# A nanobody against an IrrE N-terminal-like domain-containing protein

Target, an IrrE N-terminal-like domain-containing protein: MKAKHIKVTVPIYGTEMFITSEEEECTRLAKKHCGVRVGHEDYCANGMVVYANDTQIIWLPARASLRTIAHECTHIAMNMCHYKGMLIDTNNQEPFTYLMGYLVYEVERAHKRLNNDN

Starting nanobody, numbered sequentially along the chain: QVQLQESGGGLVQPGGSLRLSCAASGRYFSNSDMGWFRQAPGKGREFVASIGGGGGGTDYTDSVKGRFTISRDNAKNTMYLQMNNLKPEDTATYYCARKVYLIKNGQRKELYHWGQGTQVTVSS

Co-folded model of the target and the binder:
Amino acid sequence: MKAKHIKVTVPIYGTEMFITSEEEECTRLAKKHCGVRVGHEDYCANGMVVYANDTQIIWLPARASLRTIAHECTHIAMNMCHYKGMLIDTNNQEPFTYLMGYLVYEVERAHKRLNNDN
Amino acid sequence: QVQLQESGGGLVQPGGSLRLSCAASGRYFSNSDMGWFRQAPGKGREFVASIGGGGGGTDYTDSVKGRFTISRDNAKNTMYLQMNNLKPEDTATYYCARKVYLIKNGQRKELYHWGQGTQVTVSS
């Protein structure tokens, strides 16, 4: 059976990402893990992140571009810095830039697996 | 499914004290932005107190400053509201809440995951 979402646990940080291209699955995950309802109107978007803490739910429609993936991963990285008490520091850039590289790689790989396995 | 469950409400005399608890299921408690709201009959929900995630601080509505103390115990997945010197105007249903964020296309929307509520009644 084809998975409706992919779960990625970010190493060291422990953040759980749930990546999906399906609106119904994103709504289900938001209710299950965050206790909130995502409305039909919220899906009039190129992509979306729902989060509270160490849980990041990422909705990326099948048509999402790499530009959109990078955009959403930037939100995820900044959310993680907020919740982990990390400063985004232009004099110490590597923690953030390394995190971004990891996130984009894993999210793009997950998005491809969800939407285009010939 | 994640749940928030309040307890510790009841009937108390003016000047008395109560301690409310909010137990959270799962791992969503640590570093969550959390708070207490209250709702008196016929009125809207009013902010009472908050405790920030990520080592964040506390905040209180003016009418409870010096009387109420919010705290959390991450090991027990529980948030508390210590209510001292209670007054009749503190009578309300008290709700535990966790803030949840939704970000899309440059817009940020704040949602709340609410508990079921616990009644606090302050009367002679």

All structures here, and the binding outcomes drawn from them, are computed rather than measured.

## The CDR3 strand and the CDR1 edge

Step 1. Binder Y101 pairs backbones with target Y51, L102 lies against target V38, D42, M48 and V50, L111 meets target V36, and G54 grazes target H82 and Y83. Is the G54E+Y101R+L102G+L111I variant predicted to be a weaker or stronger partner?

Result: Far weaker, it appears, so the starting design remains the parent. No reliable pose emerges. Removing nonpolar contact at 101 and 102 may be responsible, though no substitution is isolated.

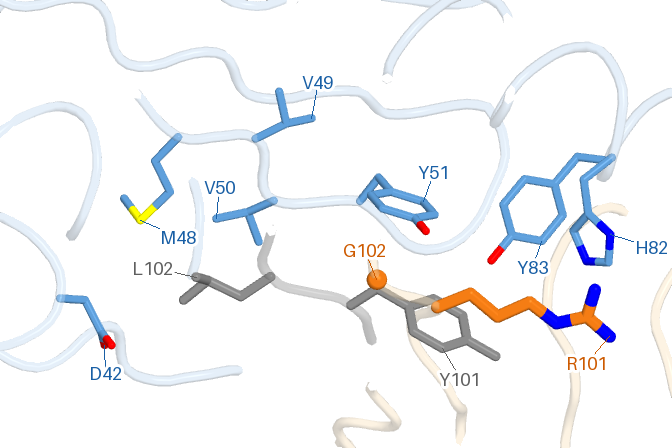
L102G and Y101R laid onto the parent's pose near target M48, V50 and Y51, with old side chains gray, new ones orange and target residues blue. Each close-up shows one of several predicted models, with close polar atoms joined by dashes; the text goes by what most predictions agree on, which may be fewer bonds.

Step 2. Binder Y28 rests against target H33 and hydrogen-bonds to it, while its backbone bonds to target N53. If we make Y28K, do we lose predicted affinity?

Result: No, it is roughly kept, and the parent stays. The H33 contacts vanish while the backbone bond survives, suggesting that the ring contributes little here.

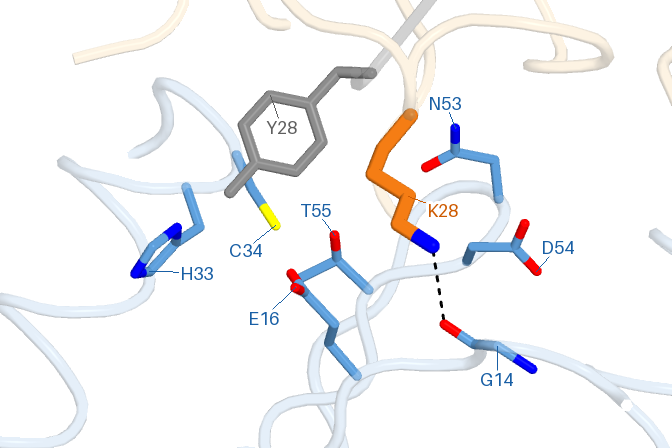
Y28K near target H33, C34 and N53.

Step 3. Alongside those Y28 contacts, binder S32 hydrogen-bonds to target N53, F29 brushes it, and G54 grazes target H82 and Y83. Does Y28S+F29L+S32D+G54V push predicted affinity up or down?

Result: Up, and this variant becomes the parent. V54 settles against target Y83, D32 against target N53, and binder R27 gains a hydrogen bond to target T55. Binder S28 keeps the backbone bond to N53, while S30 loses its own. Valine's added nonpolar surface may help, but the gain belongs to the whole set.

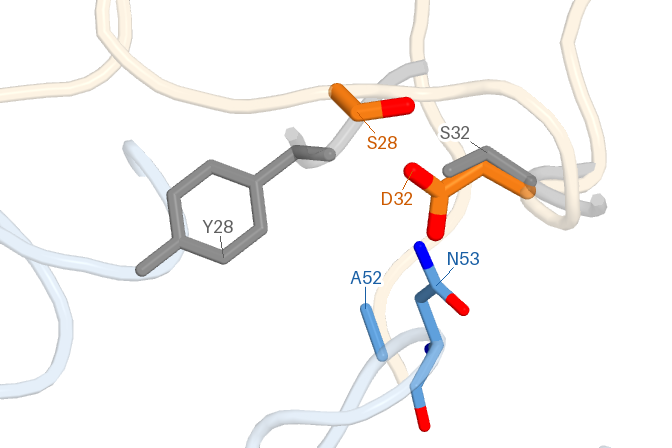
Y28S and S32D near target A52 and N53, with the old binder laid onto the new pose.

Step 4. Binder L29 only brushes target N53. What does L29S do to the modelled strength of the complex?

Result: Nothing notable, so the parent keeps L29. S29 has no steady contact, binder S28 loses its bond to target N53, and binder V2 now leans on target H33. Position 29 seems peripheral.

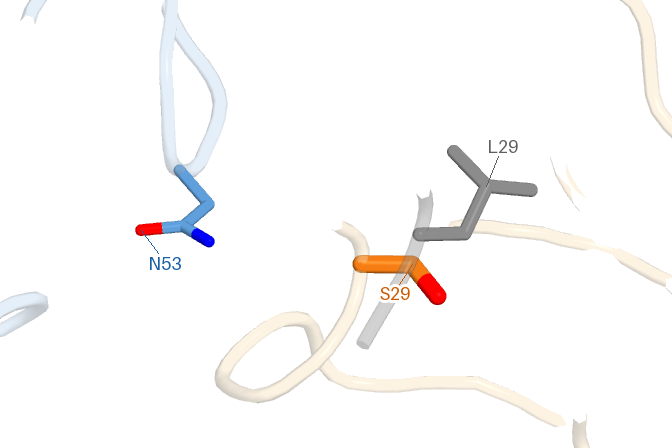
L29S beside target N53.

## CDR3 along target D42 to Y51

Step 5. Binder V100 contacts target C34, V36 and A52, and L102 covers the patch around target M48. I103 pairs backbones with target V49 and touches target Y51 and H75, while N105 bonds to the target C44 backbone. Is V100N+L102I+I103G+N105P predicted to bind worse than the parent?

Result: Yes, far worse, and it is dropped. The binder cannot be placed with confidence. Plausibly, asparagine and glycine sacrifice nonpolar contact while proline removes a hydrogen bond and constrains the turn.

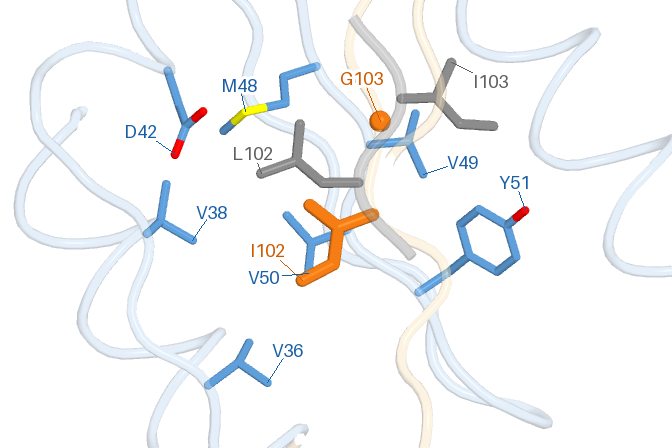
L102I and I103G laid onto the parent's pose near target M48, V49, V50 and Y51.

Step 6. Binder K104 forms a salt bridge with target D42, bonds to the target E41 and D42 backbones, and lies along target A45 and M48. I103 touches target Y51 and H75, R108 skims Y51, and N31 skims target N53 and Y83. Is N31L+I103M+K104H+R108Y a weaker or stronger partner in the prediction?

Result: Weaker, it appears, and the parent stays. L31 rests on N53 and Y108 still skims Y51, but M103 loses its Y51 contact. H104 hydrogen-bonds to D42 without a salt bridge, and binder R27 loses its bridge to target E16. Histidine, being mostly neutral, may suit this acidic site less well.

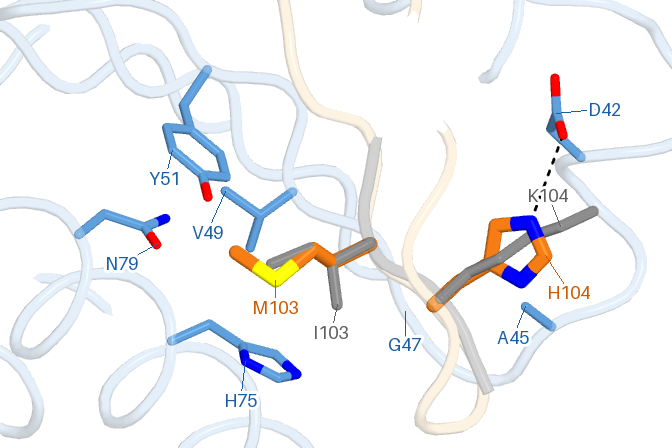
K104H and I103M near target D42, V49, Y51 and H75.

Step 7. Binder R27 bonds to target E16 and T55, L102 covers target V38, D42, M48 and V50, and K104 bridges to D42. If we make R27K+L102E+K104R, do we lose predicted affinity?

Result: Yes, it falls sharply, and the variant is discarded. K27 and R104 preserve their salt bridges, but E102 touches only M48, and binder K109 loses its bridge to D42. A carboxylate on a largely nonpolar patch, beside an aspartate, is the likeliest cause.

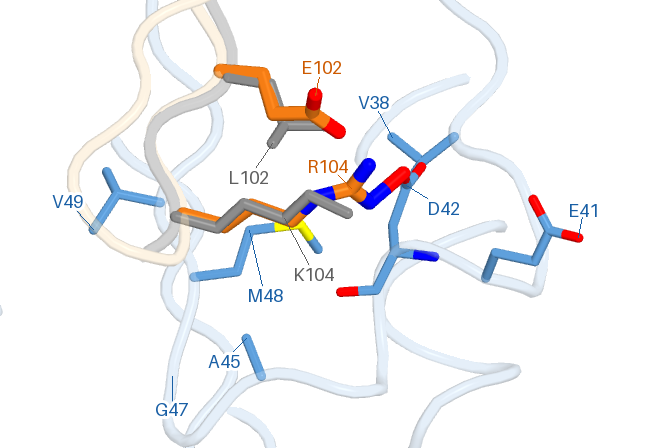
K104R and L102E near target V38, D42 and M48.

## CDR1 and the base of CDR3

Step 8. Binder D32 rests on target N53, L29 and N31 brush that residue, and Y112 grazes target G35 and V36. What does L29N+N31D+D32N+Y112E do to the computed strength of the complex?

Result: It weakens it greatly, leaving the parent in place. No dependable pose is found, and the modest old contacts do not explain so large a loss.

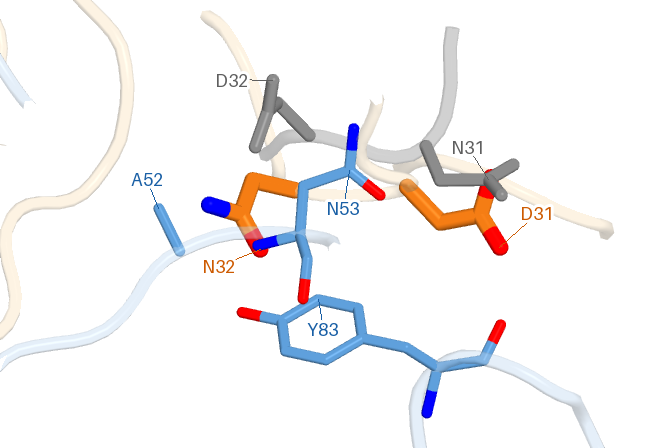
D32N and N31D laid onto the parent's pose near target A52, N53 and Y83.

Step 9. Binder R98 hydrogen-bonds to the backbone of target H33 and C34, D32 meets target N53, and Y112 skims target G35 and V36. Is D32P+R98L+Y112V expected to bind worse than the parent?

Result: Yes, much worse, and it is not kept. Its placement is uncertain. Leucine cannot supply arginine's side-chain hydrogen bonds, though proline or the loss of Y112 could also disturb the loops.

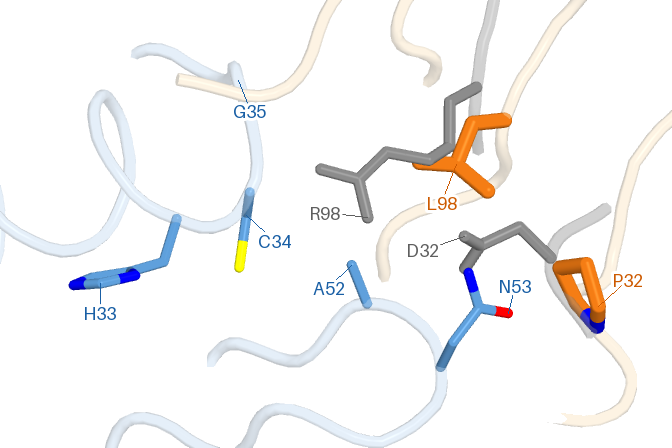
R98L and D32P near target H33, C34 and N53.

Step 10. Binder R98 holds the target backbone at H33 and C34, L102 covers target M48 and V50, and I103 touches target Y51 and H75. Would you expect R98H+L102G+I103L to push affinity up or down?

Result: Far down in the prediction, so the parent stands. There is no trustworthy pose. Glycine at 102 probably leaves the nonpolar patch uncovered, and histidine may be too short to replace R98.

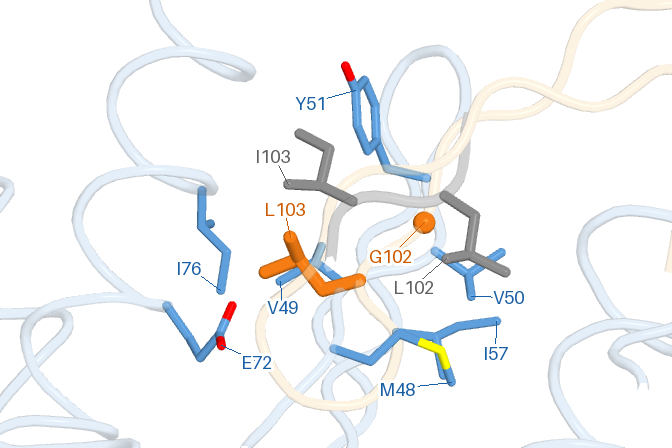
I103L and L102G laid onto the parent's pose near target M48, V49, V50 and Y51.

## The patch at target V38, M48 and V50

Step 11. Binder L102 sits among target V38, D42, M48 and V50. Is the L102F variant modelled as a weaker or stronger partner?

Result: Weaker, it appears, so leucine stays. F102 loses V38, and binder K104 loses M48 and its bonds to the target backbone, although binder Y101 gains target Y83. This lone substitution suggests that shape matters as well as hydrophobicity, with the ring perhaps displacing K104.

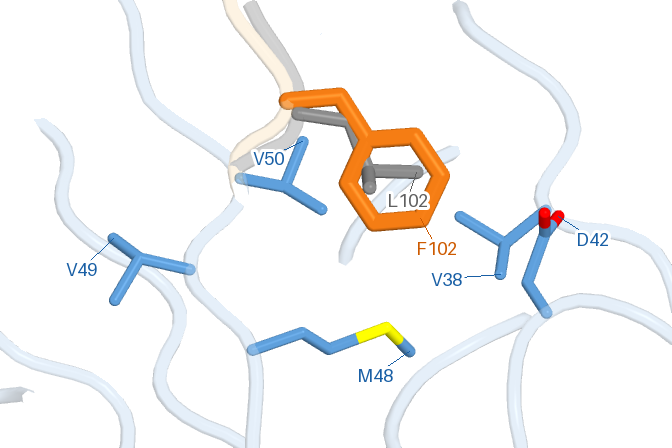
L102F among target V38, D42, M48 and V50.

Step 12. Binder L102 occupies that same patch, while R108 grazes target Y51 and Y112 grazes target G35 and V36. If we make L102W+R108Y+Y112G, do we lose predicted affinity?

Result: Yes, it falls steeply, and the parent is unchanged. No pose is convincing. Tryptophan may be too bulky, but this set, like those in steps 8 and 9, also removes Y112, which might support CDR3.

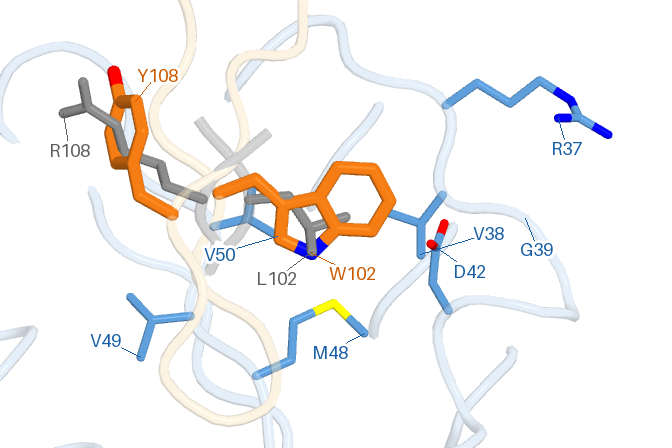
L102W and R108Y with target V38, D42, M48 and V50.

## Loops facing target D42, N53 and Y83

Step 13. The backbone of binder S28 bonds to target N53, N31 brushes target N53 and Y83, and K104 bridges to target D42. Does S28Y+N31G+K104R push computed affinity up or down?

Result: Up, making this the new parent. R104 keeps the bridge and lies along target A45 and M48, while Y28 and G31 make only glancing contacts. Binder S30 regains its bond to N53 and K109 gains a bridge to target E41, though R27 loses its bond to target T55. The benefit may be indirect and cannot be assigned to one substitution.

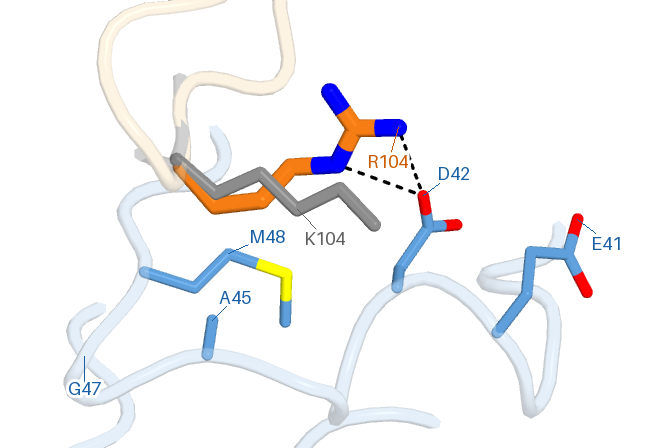
K104R near target E41, D42, A45 and M48.

Step 14. Binder G31 skims target N53 and Y83, V54 leans on target H82 and Y83, and N105 bonds to the target C44 backbone and touches target A45. What does G31Q+V54M+N105F do to the predicted strength of the complex?

Result: It weakens it, and the parent stays. Q31 remains marginal, M54 shifts to target G85, and F105 has no lasting contact. Binder R27 and S30 also lose their bonds to target E16 and N53. The larger residues at 54 and 105 may fit less well, and phenylalanine cannot replace asparagine's hydrogen bond.

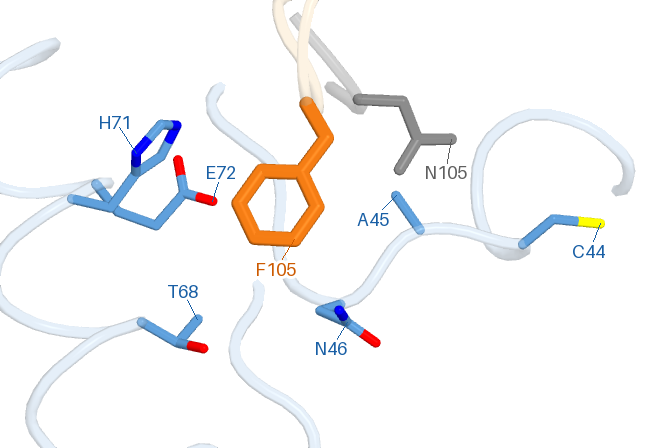
N105F near target C44, A45 and N46.

Step 15. Binder D32 rests against target N53 and hydrogen-bonds to its backbone. Is the D32S variant predicted to bind worse than the parent?

Result: No, better, and it is carried forward. S32 bonds to the backbone of target A52, binder Y28 bonds to that of target C34, and binder V100 gains contact with A52. Some contacts go, including binder L102 with target V50. A small, neutral side chain may let the loops settle closer, so step 3 perhaps gained despite S32D.

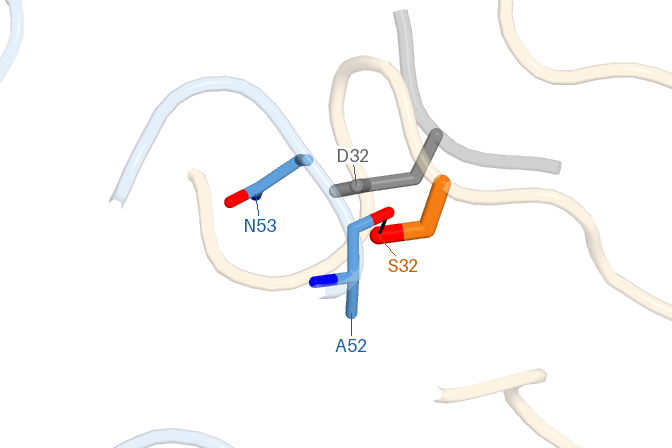
D32S beside target A52 and N53.

## The whole interface

The best design carries F29L+N31G+G54V+K104R, with positions 28 and 32 back at their original residues. It has a confidently modelled interface and is predicted to bind far better than the start.

Final nanobody: QVQLQESGGGLVQPGGSLRLSCAASGRYLSGSDMGWFRQAPGKGREFVASIGGVGGGTDYTDSVKGRFTISRDNAKNTMYLQMNNLKPEDTATYYCARKVYLIRNGQRKELYHWGQGTQVTVSS

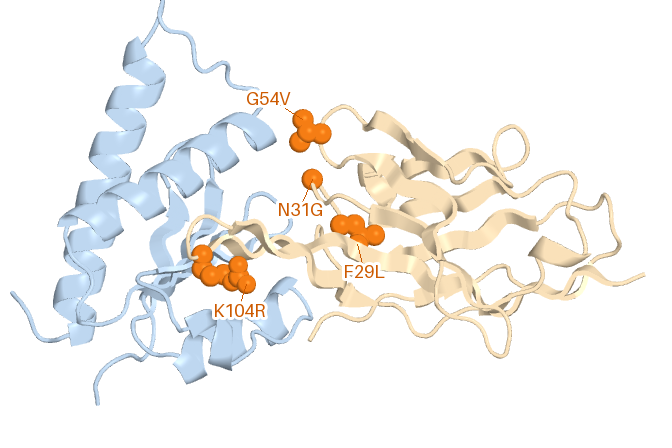
The final complex, with the target pale blue, the binder pale orange and side chains that differ from the start as orange spheres.

The predictions favor a CDR3 strand in which Y101 and I103 pair backbones with target Y51 and V49, with nonpolar V100 and L111 against target V36. They favor leucine at 102: phenylalanine is worse on its own, and every combination replacing L102 is far worse.

Around this core, the favored designs have lysine or arginine at 104 for target D42, plus R98 and N105 to hydrogen-bond to the target backbone. Serine beats aspartate at binder 32, and valine at 54 appears to suit target H82 and Y83. Binder positions 28 and 29 tolerate change.

The predictions argue against glycine, negative charge or an aromatic ring at 102. Less certainly, since the evidence comes from combined substitutions, they also discourage removing the positive charge at 104 or replacing binder R98, I103, N105 or Y112.